Designing a minibinder for a Pedobacter lipid-binding hydrolase

A tryptophan on a short stretch of helix is the landmark of this site on a lipid-binding hydrolase from Pedobacter. Around it lie tyrosines, an isoleucine and loops rich in aspartate. The binder has 64 residues, and the sequence it is modelled against may be just one domain of the hydrolase.

Target sequence: MKKYFYILILFVLSISACKKEEPVGGTAVQDLSGEWWVQIDGAGDYYGISTYNTADNSSSQMWLNLTNFWGNANNTVFGKVNVNVDNKTLSGAKIANAGNYPGGITFTVTNGKITPGGAVGPSSKAPTDAITLDVEFSDDAGTVYHLKGYHRTKFVGDDH

Starting binder: GERIKKFRYKKTTQLELIEKDGKFIVRFSYINSDAPPKEKTFSDREEFEEYAEMMIKRFIFKPE

This is the structural model for those sequences.
């Protein structure tokens, strides 16, 4: 069992490495990718979310991982959102969870936007990118979570 | 009468379970913030309790 666990971890890392077949610079969604600290309604406690490229390096979709907002280590929540790289927007309706969170949930993303330089790290004051998005989950239908936050900085004082 | 149970997540996020006048309300709010609370109202106790349990587990709310 532990041998298969390590093989799975190496496979995940290999998938990320294998998509780098050629160019300098990064992925098609590089400017939209990252780890983000967000607050519900721009207030209260922080939650971590992340965005990252697909294995086929799509320029029109990326992964949105909501596990640390709506799930946990044993019940993951993530899916592909539609993106516009030029306008830095993201959206998706009734996206089926690709993780293992029970109940076959879906989530909907509206009004997603990344604004380069639109935020600062709350402790460091270092400039960073802003993110906003509205998310609704099928197991909490009718409740829209307005998420607002910033791209993780390199400063530990800005982490939550 | 009115019955209120309060829970806290980390420092500022609060969940209130309110029973009043035959209605059940789950209120999600922020201490010391102007952000409006989010509320969900139920007429059925079992639906209310299931939703409350989901919210408490999801956000790891602890009783105050």
């Amino acid at each position: 069992m532990k041998k298969y666990f390590y093989i799975l971890i190496l496979f995940v890392l290999s998938i990320s490495a294998c998509k780098k077949e050629e160019p300098v610079g990064g992925t098609a969604v590089q400017d939209l990718s990252g780890e983000w600290w967000v607050q519900i309604d721009g207030a209260g406690d922080y939650y971590g979310i992340s965005t990252y490229n697909t294995a086929d390096n799509s320029s029109s979709q990326m992964w949105l991982n909501l596990t640390n907002f709506w799930g946990n280590a044993n019940n993951t929540v993530f899916g592909k959102v539609n993106v516009n790289v030029d306008n830095k927007t993201l959206s998706g309706a009734k996206i089926a969870n690709a993780g293992n969170y029970p109940g076959g949930i879906t989530f909907t993303v509206t009004n997603g936007k990344i604004t380069p330089g639109g935020a600062v790290g709350p402790s460091s004051k270092a400039p960073t990118d802003a993110i906003t998005l509205d998310v609704e989950f099928s197991d909490d239908a009718g409740t829209v979570y307005h998420l607002k936050g910033y791209h993780r900085t390199k400063f530990v004082g800005d982490d939550h | 009468g009115e019955r209120i149970k309060k829970f806290r997540y980390k420092k500022t996020t609060q969940l209130e379970l309110i029973e009043k006048d035959g209605k059940f309300i789950v209120r999600f709010s922020y201490i010391n913030s102007d952000a409006p609370p989010k509320e969900k109202t139920f007429s059925d106790r079992e639906e209310f309790e299931e939703y409350a349990e989901m919210m408490i587990k999801r956000f790891i709310f602890k009783p105050e």

All structures and outcomes here are computed, so each verdict reflects a predicted interface and not a measured affinity. Each round makes one mutation in the best design so far and is compared with that design.

1. What does M54F, in the binder's helix, do? Prediction: it strengthens binding. Met54 touches only the target's Asp140, whereas Phe54 also lies against Trp70 and Asp139. Elsewhere, the binder's Lys40 gains a hydrogen bond to target Thr143, and its Phe59 reaches target Tyr145. The broad, rigid ring probably covers this surface more fully than a flexible methionine does. M54F is carried forward.

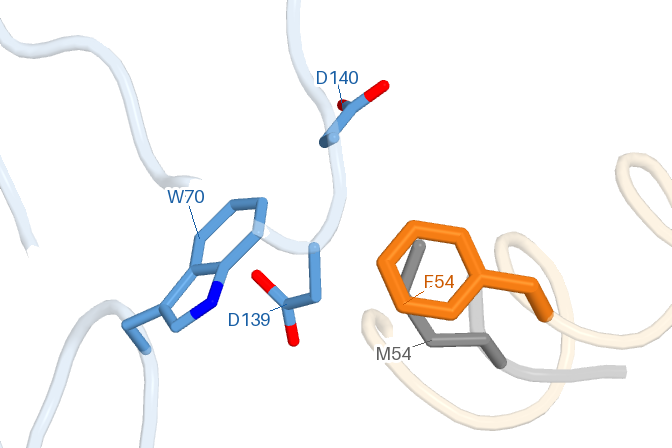
M54F beside target Trp70, Asp139 and Asp140, with the old side chain in gray, the new one in orange and target residues in blue. Only one of the repeated predictions is pictured each time, with dashes for its possible hydrogen bonds; the text goes by what most predictions agree on, which may be fewer bonds.

2. How does Y51M, in the same helix, fare? Prediction: the variant ranks far lower. Tyr51 rests against target Asp140 and hydrogen-bonds to it, but methionine has no hydroxyl and hardly reaches that residue. The binder's Tyr30 also loses some packing against target Asp41 and Gly44. A new hydrogen bond from binder Lys10 to the backbone of target Tyr46 apparently cannot compensate, and Tyr51 stays.

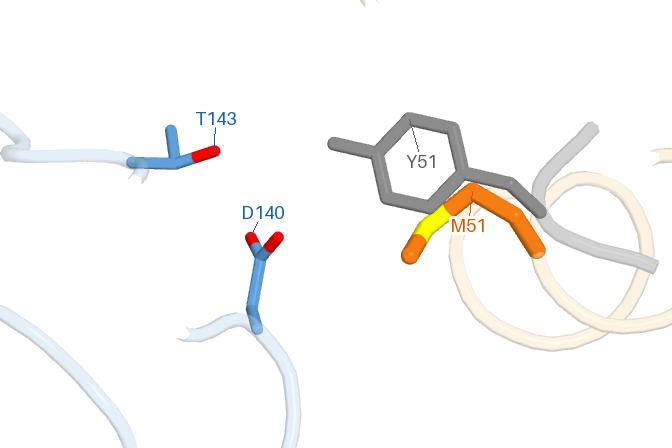
Y51M with target Asp140 and Thr143.

3. What happens with F54R in the helix? Prediction: binding is weaker. Arginine might seem a natural partner for the target's aspartates, yet it only hydrogen-bonds to the backbone of Asp139, giving up the ring's packing against Trp70, Asp139 and Asp140. Hydrogen bonds from binder Lys40 to target Thr143 and from binder Arg58 to the target's Trp70 backbone also disappear. Covering this surface seems to matter more than matching its charge, so Phe54 remains.

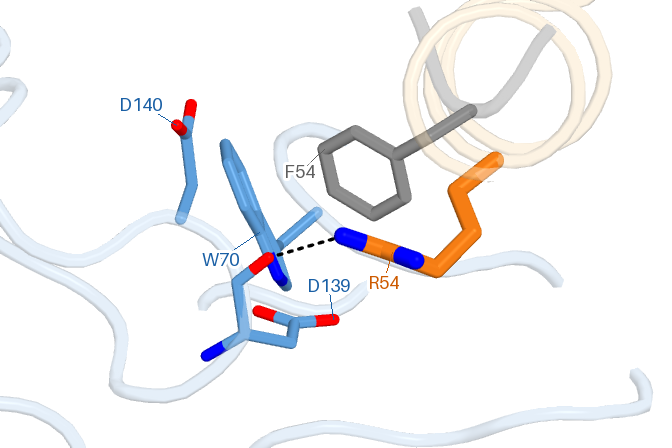
F54R with target Trp70, Asp139 and Asp140.

4. What is the effect of F28Y, on the binder's third strand? Prediction: it greatly diminishes binding. Tyr28 keeps the phenylalanine's contact with target Ile40 and adds a hydrogen bond to target Tyr47, while binder Lys40 loses its bond to target Thr143. These changes do not readily explain so large a drop. One possibility is that a hydroxyl is costly to accommodate among nonpolar neighbours. Phe28 is kept.

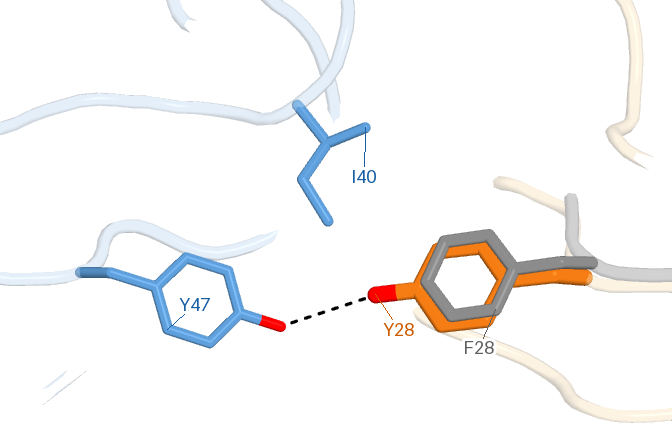
F28Y with target Ile40 and Tyr47.

5. How does R58E, in the helix, compare? Prediction: it is a far poorer binder. Arg58 lies against the target's Trp70 and Tyr101, hydrogen-bonds to the Trp70 backbone and to Tyr101, and forms a salt bridge with Asp139. The glutamate variant cannot be placed reliably on the target, so its contacts are unknown. A shorter, negative side chain would plausibly lose those bonds and repel Asp139. Arg58 stays.

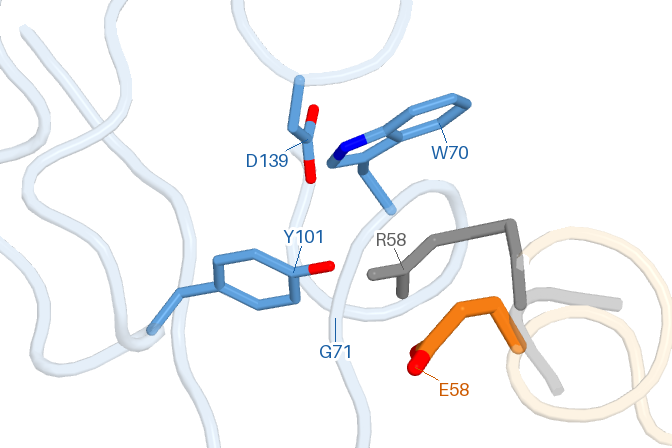
R58E, with the variant laid onto the earlier design's pose, near target Trp70, Gly71, Tyr101 and Asp139.

6. What comes of F59I, also in the helix? Prediction: binding is much weaker. Phe59 sits among the target's Ile40, Tyr47, Trp70 and Tyr145, a largely aromatic cluster. With isoleucine, the model finds no dependable binding arrangement. Hydrophobic character alone seems insufficient here, perhaps because a short, branched side chain cannot span the cluster as a flat ring does. The mutation is dropped.

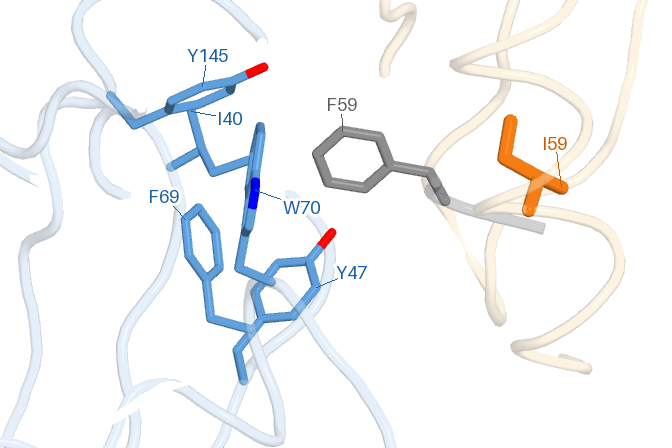
F59I with target Ile40, Tyr47, Phe69, Trp70 and Tyr145.

7. What does F54D do in the helix? Prediction: the design ranks lower. The ring's contacts with target Trp70, Asp139 and Asp140 vanish, and Asp54 finds no lasting partner. As in round 3, the binder's Lys40 and Arg58 each lose a hydrogen bond. Aspartate is probably too short to cover the surface, and it brings negative charge toward an acidic loop. Phe54 is retained.

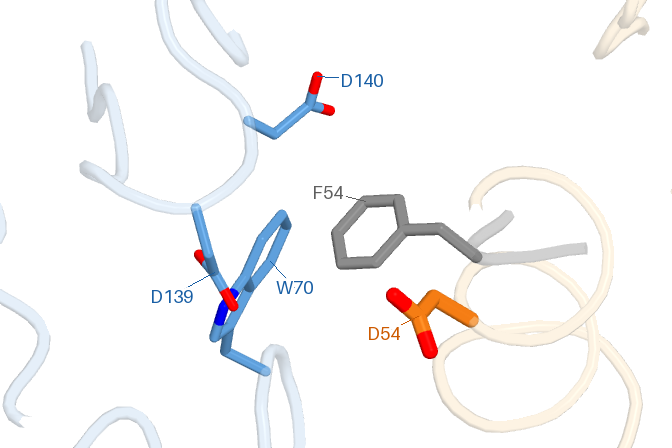
F54D with target Trp70, Asp139 and Asp140.

8. How does R58W fare in the helix? Prediction: it weakens binding sharply. As with glutamate, no trustworthy pose emerges to compare with arginine's contacts at target Trp70, Tyr101 and Asp139. Tryptophan offers plenty of surface, but it is rigid and uncharged, and it likely cannot reproduce the bonds made by arginine's flexible chain and guanidinium tip. The best design so far is unchanged.

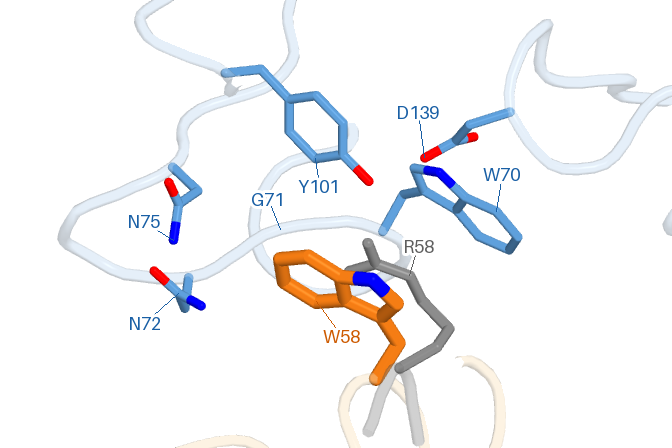
R58W with target Trp70, Gly71, Asn72, Asn75, Tyr101 and Asp139.

9. What happens with K38R, on the binder's fourth strand? Prediction: it greatly boosts binding. Like lysine, Arg38 forms a salt bridge with target Asp41 and a hydrogen bond to the backbone of target Val144. Meanwhile, binder Arg58 gains a bond to the target's Gly71 backbone but loses its packing against Tyr101 and its salt bridge with Asp139. The contacts alone do not account for the gain, though the broader guanidinium group may bridge Asp41 and Val144 with better geometry. K38R joins M54F in the best design so far.

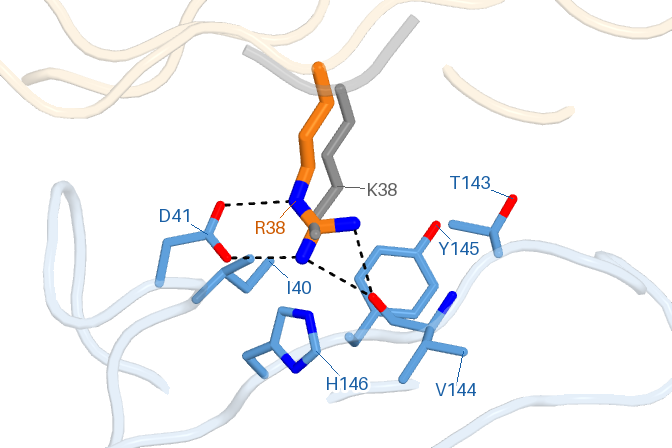
K38R with target Ile40, Asp41, Thr143, Val144, Tyr145 and His146.

10. What is the effect of F59A in the helix? Prediction: the variant ranks much lower. Alanine only grazes target Trp70 and loses the ring's contacts with Ile40, Tyr47 and Tyr145. The binder's neighbouring Ile60 now touches target Tyr47 and Phe69, but this appears to be a poor substitute. Together with round 6, the result suggests that this cluster needs a full ring, and Phe59 stays.

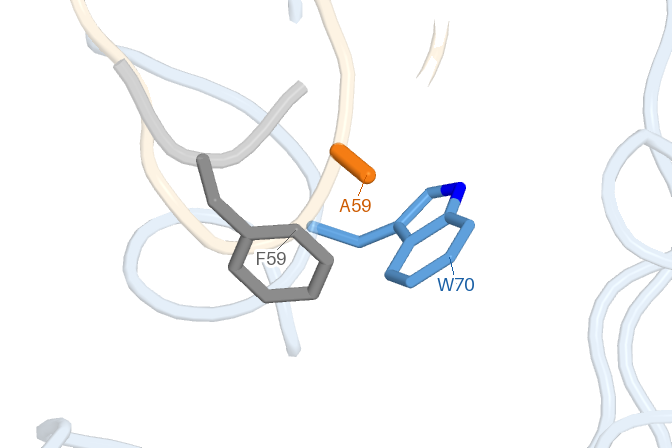
F59A, with the old binder laid onto the new pose, near target Trp70.

11. How does R58F, in the helix, compare? Prediction: binding is far weaker. At this stage Arg58 lies along target Trp70 and hydrogen-bonds to the backbones of Trp70 and Gly71. Phe58 contacts only target Tyr101, and its side chain cannot donate hydrogen bonds. Glutamate, tryptophan and phenylalanine all lack arginine's long reach and positive, bond-donating tip, which may be their shared problem. Arg58 is kept.

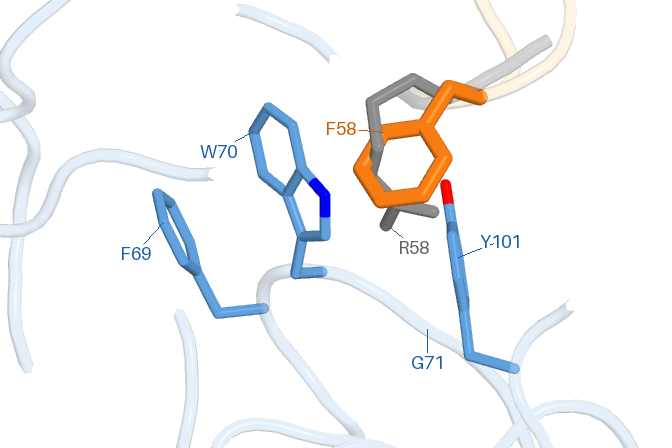
R58F with target Phe69, Trp70, Gly71 and Tyr101.

12. What does F54D do in the helix now that the binder carries Arg38? Prediction: it diminishes binding greatly. Asp54 again makes no stable contact where the ring covers target Trp70, Asp139 and Asp140. Binder Arg58 trades its bond to the target's Gly71 backbone for a salt bridge with Asp139, and binder Phe59 reaches target Phe69. The change at position 38 evidently does not make the ring dispensable, so Phe54 remains.

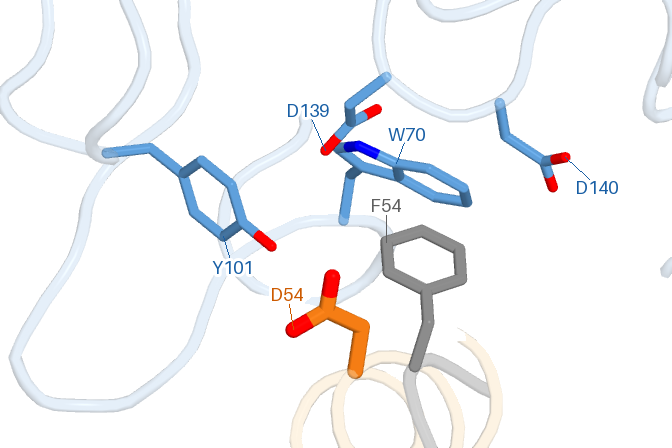
F54D with target Trp70, Tyr101, Asp139 and Asp140.

13. What comes of Y30L, on the third strand? Prediction: it makes a much poorer binder. Tyr30 lies across the target's Ile40, Asp41, Ala43 and Gly44, hydrogen-bonding to Asp41 and the Ile40 backbone. Leucine keeps only the Ala43 contact. The binder's Tyr9 and Thr13 also lose some of their hold on target Asp45. Both ring and hydroxyl probably suit this loop, although this mutation cannot separate their roles. Tyr30 stays.

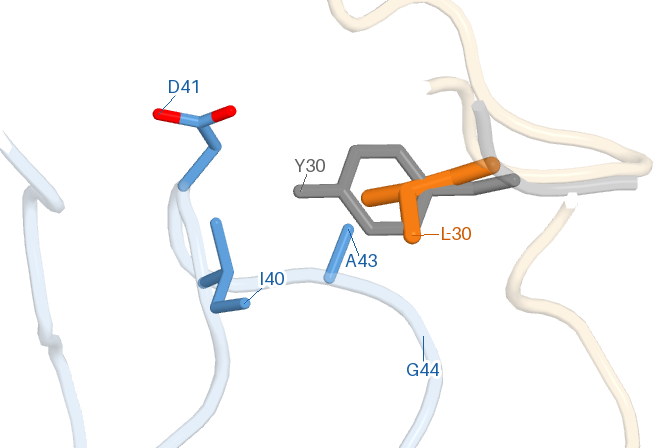
Y30L with target Ile40, Asp41, Ala43 and Gly44.

14. How does T13V, on the second strand, fare? Prediction: the design ranks far lower. Thr13 hydrogen-bonds to target Asp45 through both its backbone and its side chain. Valine has nearly the same shape but no hydroxyl, and it merely touches Asp45. The binder's Lys11 and Thr12 lose their backbone bonds to Asp45 as well, suggesting that the hydroxyl helps hold the adjoining loop around this aspartate. Thr13 is retained.

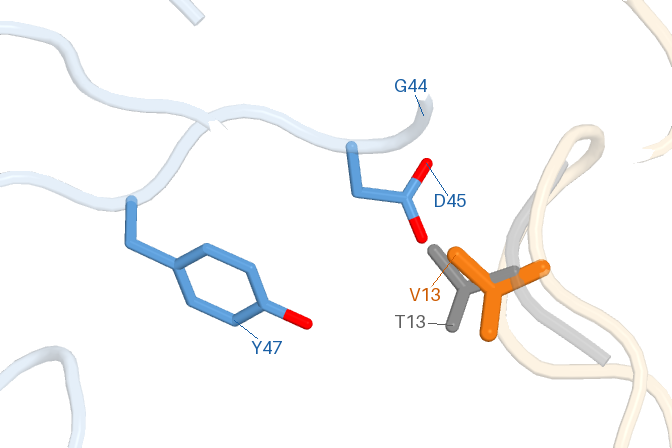
T13V with target Gly44, Asp45 and Tyr47.

15. What happens with F28I on the third strand? Prediction: it weakens binding. Phe28 reaches target Ile40, while the shorter isoleucine makes no consistent contact with the target. Binder Tyr30 also loses its hydrogen bond to the Ile40 backbone, although binder Arg38 now rests against Ile40. Taken with round 4, this suggests that the position favors a ring's reach without a polar tip. Phe28 stays.

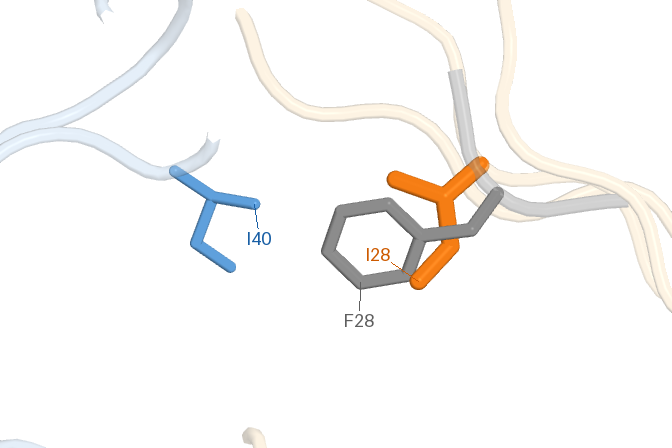
F28I with target Ile40.

16. What is the effect of T12Y, in the loop between the binder's first and second strands? Prediction: binding is stronger. Thr12 hydrogen-bonds to target Asp45 through its backbone and side chain. Tyr12 keeps the backbone bond and exchanges the side-chain bonding for packing against the target's Gly44 and Asp45. Glycine leaves the backbone exposed, which probably gives the flat ring a good surface to lie on. T12Y is carried forward.

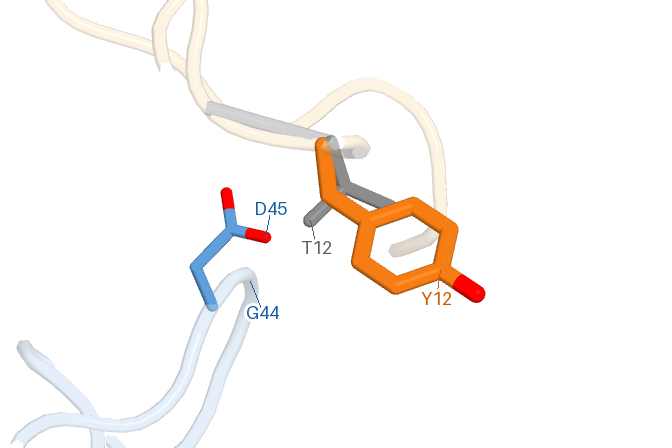
T12Y with target Gly44 and Asp45.

The best design overall combines T12Y, K38R and M54F. It ranks far higher than the starting binder, and its interface is predicted with confidence.

Final binder: GERIKKFRYKKYTQLELIEKDGKFIVRFSYINSDAPPREKTFSDREEFEEYAEFMIKRFIFKPE

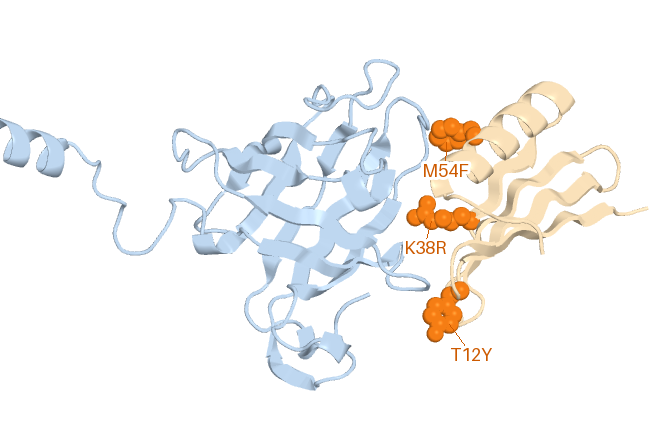
The whole final complex, with the target in pale blue, the binder in pale orange and the side chains that differ from the start as orange spheres.

What does this target want from a binder? Around its Trp70, the predictions favor phenylalanine at binder positions 54 and 59, the latter also reaching target Ile40, Tyr47 and Tyr145. They favor arginine at position 58 to bond with the Trp70 backbone, and a plain phenylalanine ring at position 28 against target Ile40.

At the target's aspartates, the predictions favor well-placed hydrogen-bond donors: binder Tyr30 and Arg38 for Asp41, Tyr51 for Asp140, and Thr13 for Asp45. The binder's 11–13 backbone also bonds to Asp45, and tyrosine at position 12 adds cover over target Gly44. Binder Tyr9 and Lys40 make contacts too, but neither is tested by mutation.

The predictions argue against charged residues at position 54, an acidic or aromatic residue at 58, smaller aliphatic side chains at 28, 30 or 59, an added hydroxyl at 28, and replacements that lose the hydroxyl at 13 or 51.